User: How does a binder grip a surface rich in arginine and lysine, with only a little hydrophobic character and a few acidic groups? The site is on 50S ribosomal protein L24 from Thermoplasmatales.

Target sequence: MYRKMEVSLSKDLRKKYGIRSFPVIKGDVVKVISGSKRGEGGKVAEVDHAAGLVVVEGITIAKADGKQKGFGIQPEKLQITHLDLSRGDRFDKIKSLAARKNIVVETPEPEPAETKQEEKAEPEETGEEPVAEEKAEVDEDDKQN

Starting minibinder: SLEAVYEFFINILDFLDYLIDYYLEELEKGRVNEKEGEAIVDILAMIRRRTYNYKYDFFEYYQ

Backbone model:
């Protein structure tokens, strides 16, 4: 399992998803947290797995011929500020990880029976809750015997 | 056990991320000298990468 391209999530995202870091992909939005480009950020333009570097839109270096070249940034110098969830498989993986690590964070509770207008009490399915089965096997998820 | 060692590495990585976020906030709010704060964040980020790579290599050797 090759994890060199994991990038830390921002504090807010870690609270929202219960995930500390995640493999970065093209389309994620990142912020540079150290180095010469600190404070800059943008959408990930390319992930160079062979070099272990991330290229961010708008963070480039000018070449002698006037052409702009992407500036490769080490993943530890980045922080994801927004995850690209447009890919369903990635979204499902993030939801799954959040459910395993922070079973409280992502579940909006139905309103208590404060009002009797039930038009929005249960029918709103976010799609994850009915199949979550989140309690049944949690006792053995990482021990494995 | 290997499970305990794995959690040890994860706890270290959690602590490093906490420290990095702390100093990023201090830098953003101007509560720390900018050069010192940047150096601290750079060192912490480097330690985090090294810790992650060491964890990966450790479990590749011991499976």
């Amino acid at each position: 399992m090759y994890r060199k391209m994991e990038v830390s999530l921002s504090k807010d995202l870690r609270k929202k998803y219960g995930i500390r870091s995640f493999p970065v992909i093209k389309g994620d939005v990142v912020k540079v947290i150290s180095g010469s480009k600190r404070g800059e950020g943008g959408k990930v333009a390319e992930v160079d797995h062979a070099a272990g570097l991330v290229v961010v839109e708008g963070i480039t270096i000018a070449k002698a011929d006037g052409k702009q070249k992407g500036f490769g940034i080490q993943p530890e110098k980045l922080q994801i500020t927004h995850l690209d969830l447009s890919r369903g498989d990635r979204f499902d993986k993030i939801k799954s990880l959040a459910a395993r690590k922070n079973i409280v964070v992502e579940t909006p509770e139905p309103e208590p029976a404060e009002t009797k207008q039930e038009e929005k009490a249960e029918p709103e399915e976010t799609g994850e809750e009915p199949v979550a089965e989140e309690k049944a096997e949690v006792d053995e998820d990482d021990k494995q015997n | 056990s290997l499970e305990a060692v794995y959690e040890f590495f994860i706890n270290i990585l959690d602590f490093l991320d906490y420290l990095i976020d702390y100093y990023l906030e201090e830098l953003e709010k101007g509560r720390v000298n900018e050069k010192e704060g940047e150096a601290i964040v750079d060192i912490l980020a480097m330690i985090r990468r090294r810790t992650y790579n060491y964890k990966y290599d450790f479990f590749e050797y011991y499976q």

Advisor: It has to match charges closely enough to repay the cost of stripping water from them. The starting design approaches with two helices, both carrying acidic side chains. All structures and changes in binding here are computed, not measured. Each candidate is compared with the reference, the best design so far.

User: Binder Y52 rests against target E6. What does Y to E at position 52 do?

Advisor: The prediction is essentially unchanged, so the reference stays. E52 finds no lasting partner, suggesting that the tyrosine contact contributes little.

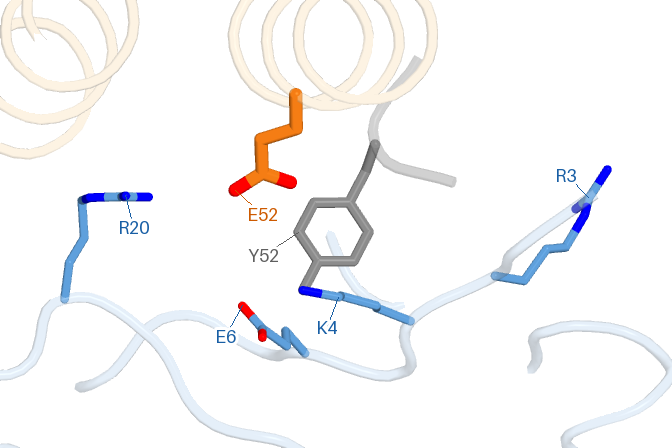
Y to E at position 52 near target R3, K4, E6 and R20, with the old side chain gray, the new orange and target residues blue. Only one of the repeated predictions is pictured each time, with dashes for its possible hydrogen bonds; only those that persist from model to model count as bonds in the text.

User: What about D to G at position 17 with M to S at position 46? D17 lies against target R14 and pairs with target R20, while M46 has no steady contact.

Advisor: This candidate comes out behind in the prediction, with no reliable pose. Losing a charge pair or loosening the helix with glycine could be responsible, but the mutations are not separated.

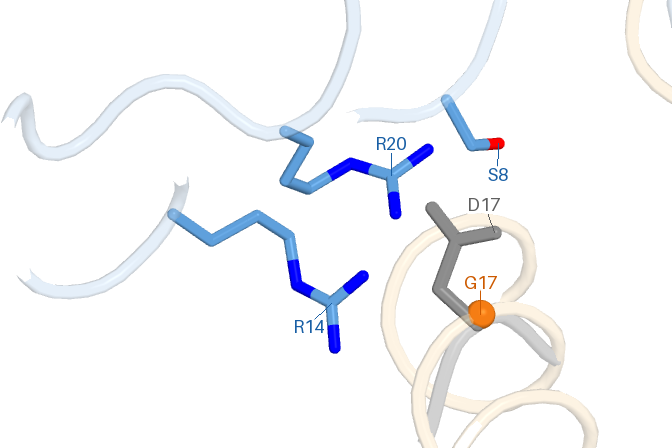
D to G at position 17, overlaid on the earlier pose, with target S8, R14 and R20.

User: And E to Y at position 3 with L to R at position 24? Only L24 holds a contact, against target I33.

Advisor: The pair is inferior by the score and cannot be placed confidently. Arginine may suit that hydrophobic neighbor poorly, though its share is uncertain.

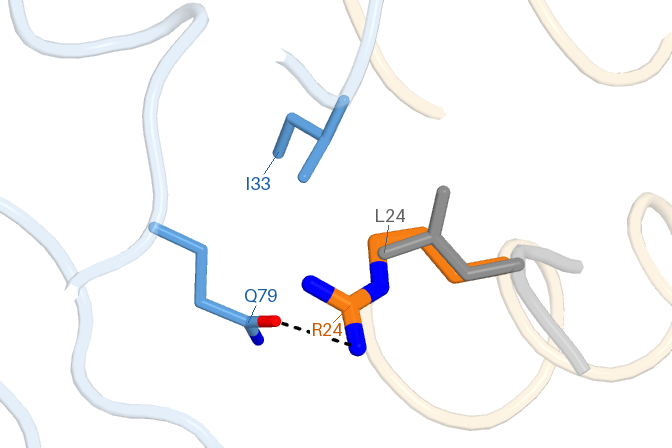
L to R at position 24, with target I33 and Q79.

User: Binder D14 forms a salt bridge with target R20. How does D to W at position 14 fare?

Advisor: It comes out level and is not kept. In a shifted pose, tryptophan covers target R14, G18, I19 and R20, perhaps offsetting the lost bridge.

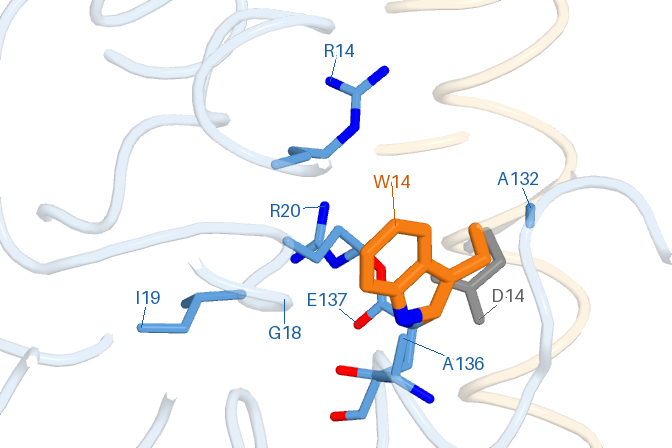
D to W at position 14, with target R14, G18, I19 and R20.

User: Binder D42 hydrogen-bonds to target S34 and pairs with target K77. What of D to E at position 42?

Advisor: Predicted binding hardly moves, and D42 stays. The longer glutamate only grazes both partners, so the contacts do not explain the tie.

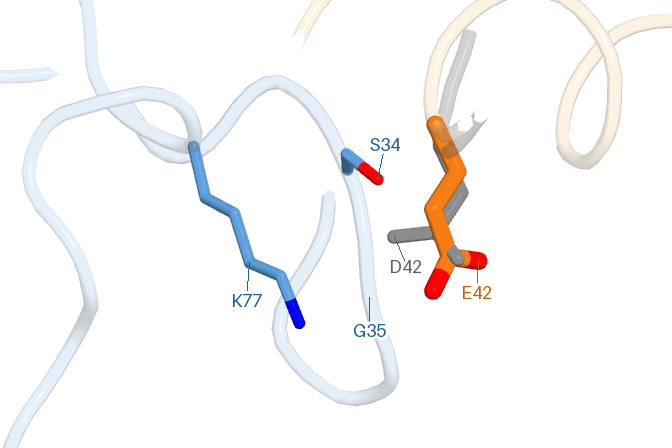
D to E at position 42, with target S34, G35 and K77.

User: What about E to S at position 3, where the glutamate has no stable partner?

Advisor: The two are comparable by the score. Serine does not engage the target either.

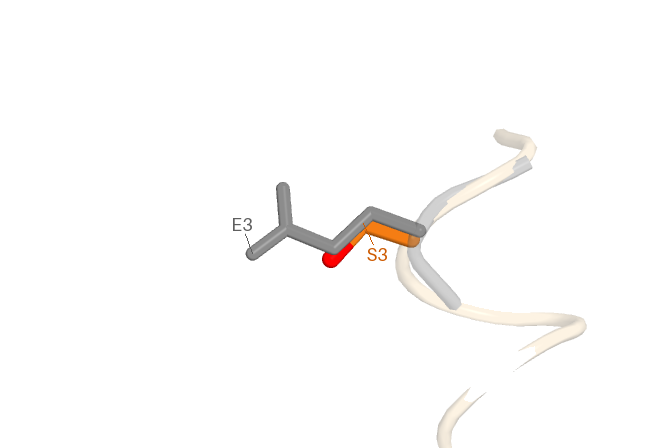
E to S at position 3, with no target residue close enough to draw.

User: And E to K at position 3, from that same unengaged glutamate?

Advisor: Another predicted tie, so E3 remains. The pose shifts and binder D42 stops nestling against target S34, but lysine gains no steady contact. Charge here seems unimportant.

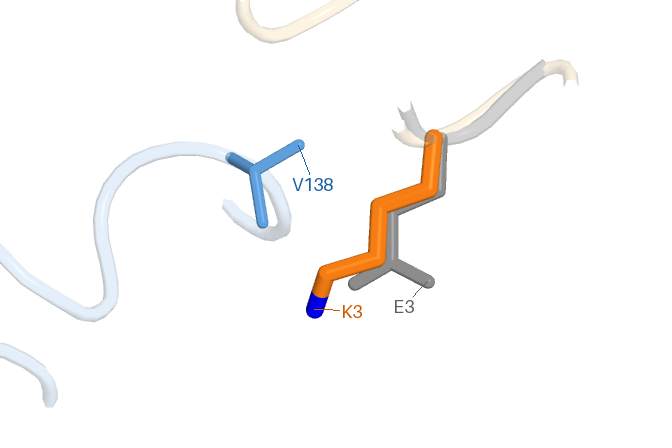
E to K at position 3, with target V138.

User: Take L to F at position 24 with E to Y at position 25. L24 meets target I33, and E25 brushes target K11.

Advisor: The candidate draws level in the prediction and is set aside. F24 spreads over target K31, I33, R38 and G39, while Y25 holds nothing. The binder moves and its R48 loses a hydrogen bond to target S8, so gains and losses may cancel.

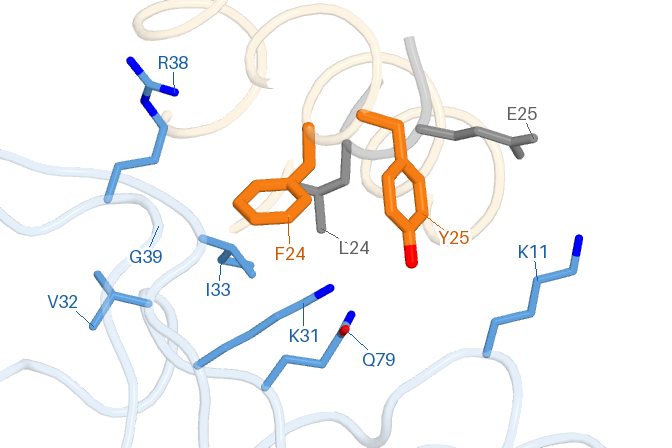
L to F at position 24 and E to Y at position 25, with target K11, K31, I33, R38 and G39.

User: Consider I to E at position 10 with Y to R at position 52. I10 skims target R20, and Y52 leans on target E6.

Advisor: Together they are predicted to improve binding and become the reference. E10 makes a salt bridge and a backbone hydrogen bond with target R20. R52 hydrogen-bonds to target S8, and binder Y56 takes up target E6. The added polar pairing probably helps, though neither mutation can claim sole credit.

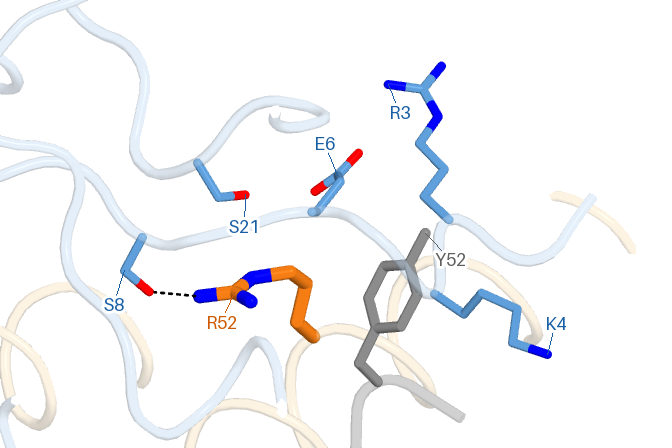
Y to R at position 52, with target R3, K4, E6, S8 and S21.

User: With binder E10 paired to target R20, what does E to F at position 10 do?

Advisor: It is predicted to impair binding, so E10 stays. The ring scarcely reaches R20, and binder D42 loses its bridge to target K77. A carboxylate apparently serves better here than hydrophobic bulk.

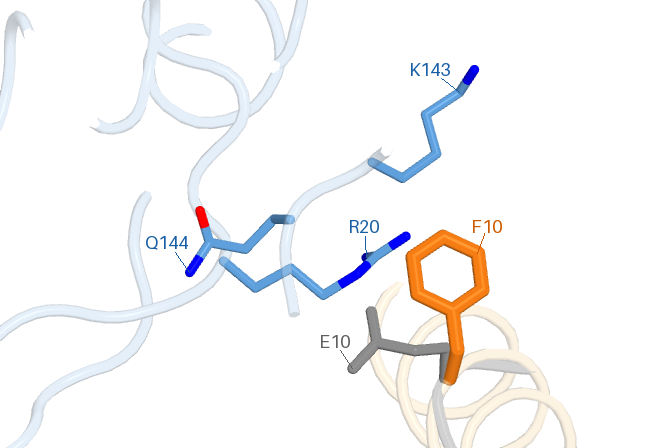
E to F at position 10, with target R20, K143 and Q144.

User: Binder L13 sits against target R20. How about L to F at position 13?

Advisor: This comes out ahead in the prediction and is carried forward. F13 still lies on R20, while the pose shifts and binder R52 releases target S8. An aromatic face may suit arginine's flat, charged group better.

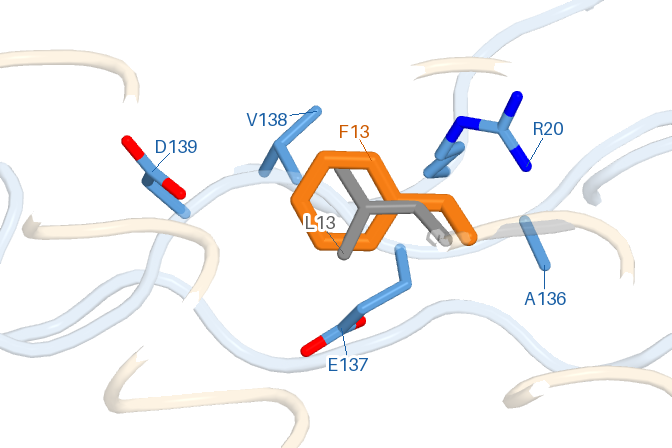
L to F at position 13, with target R20 and A136 to D139.

User: What about E to R at position 10 with E to K at position 38? E10 pairs with target R20, and binder E38 rests on target R38.

Advisor: The candidate is far inferior by the score. In a shifted pose, R10 hardly meets target R20, while K38 stays against target R38. Repulsion between like charges is plausible at either position.

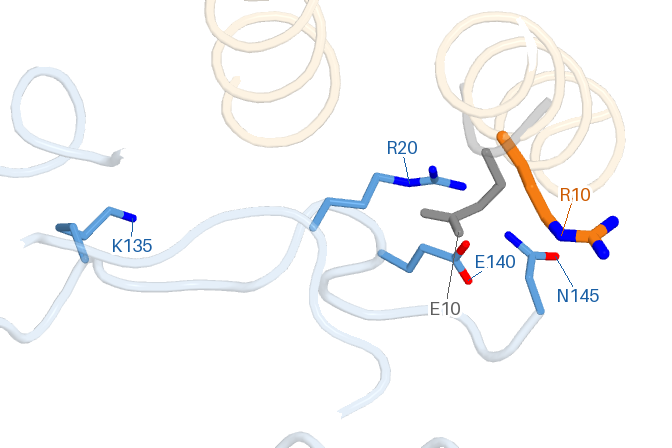
E to R at position 10, with target R20, K135, E140 and N145.

User: Binder D17 now bridges target R14 and R20. What follows from D to S at position 17?

Advisor: It falls behind in the prediction. The binder shifts, and serine merely brushes target R14. A short, neutral side chain presumably cannot replace a charge shared between arginines.

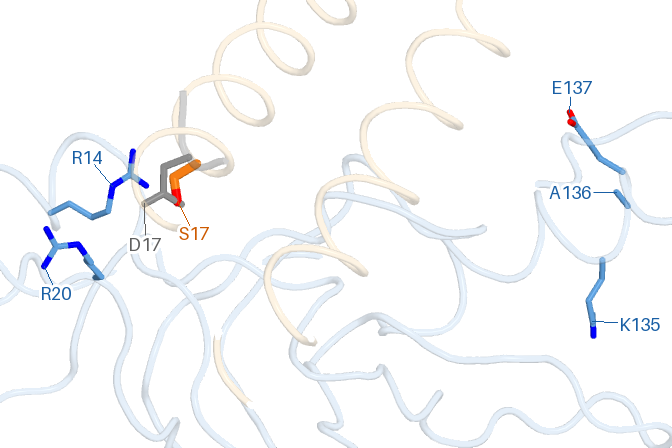
D to S at position 17, with target R14, R20 and K135 to E137.

User: And E to D at position 38, where the glutamate lies against target R38?

Advisor: Superior by the score, this becomes the reference. The pose adjusts, and D38 forms a salt bridge with target R38 and a hydrogen bond to the backbone of target G35. The shorter side chain seems to position the same charge better.

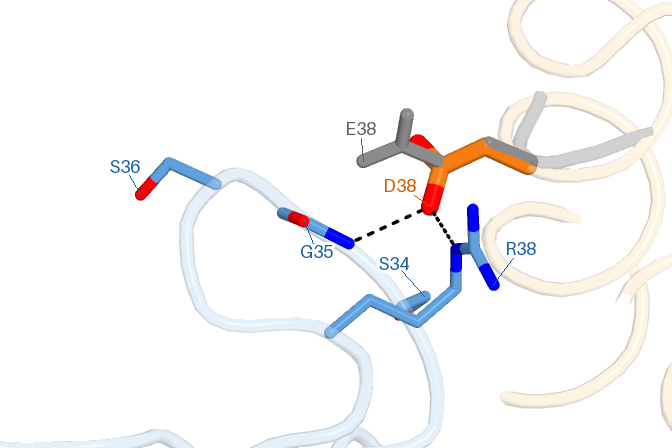
E to D at position 38, with target S34, G35, S36 and R38.

User: What of D to Y at position 17 with L to D at position 27? D17 pairs with target R14 and R20, and L27 touches target R38.

Advisor: They come out far behind in the prediction, without a trustworthy pose. That fits the other losses on replacing D17, although D27 may contribute.

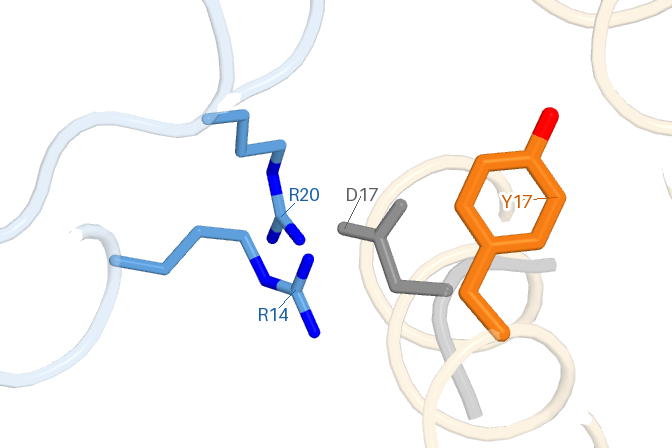
D to Y at position 17, overlaid on the earlier pose, with target R14 and R20.

User: In the reference, binder R52 again hydrogen-bonds to target S8. What does R to N at position 52 do?

Advisor: It is predicted to impair binding, so R52 stays. Asparagine bonds to target E6 instead. Arginine's reach may help in this pose, but the earlier tie between tyrosine and glutamate cautions against a general rule.

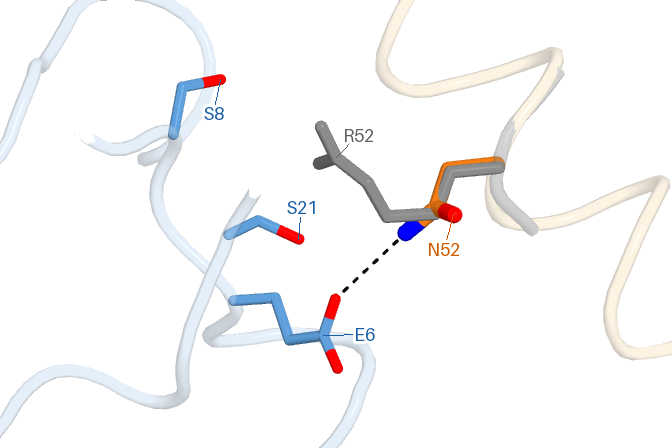
R to N at position 52, with target E6, S8 and S21.

User: Which design is best overall?

Advisor: The one carrying E10, F13, D38 and R52, which comes out far ahead of the start in the prediction and has a confidently modelled interface.

Final sequence: SLEAVYEFFENIFDFLDYLIDYYLEELEKGRVNEKEGDAIVDILAMIRRRTRNYKYDFFEYYQ

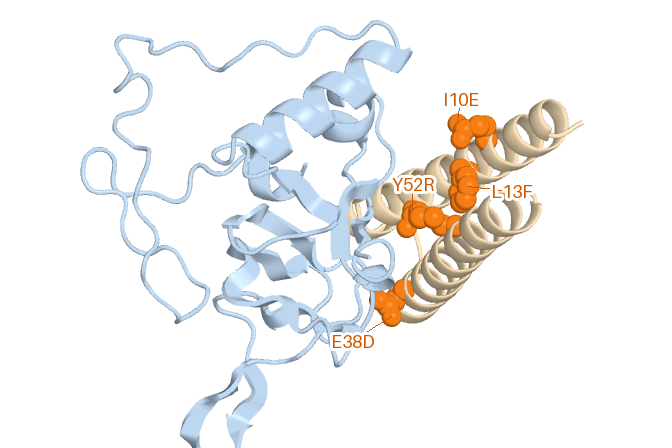
The final complex, with the target pale blue, the binder pale orange and side chains that differ from the start as orange spheres.

User: What does this target want from a binder?

Advisor: The predictions favor well-placed acids facing its arginines. On the first helix, E10, D14, D17 and D21 surround target R14 and R20, with aromatic F13 against R20 and hydrophobic L24 on target I33. On the second, the short acid D38 meets target G35 and R38, and R52 reaches target S8. Binder R49 with target E76, and binder D57 and E60 with target R3, extend the modelled interface, though their importance is untested.

Binder positions 3, 14 and 42 tolerate the substitutions tried on their own. The predictions argue against removing the acid at 10 or 17, placing positive charges at both 10 and 38, or shortening R52 to asparagine.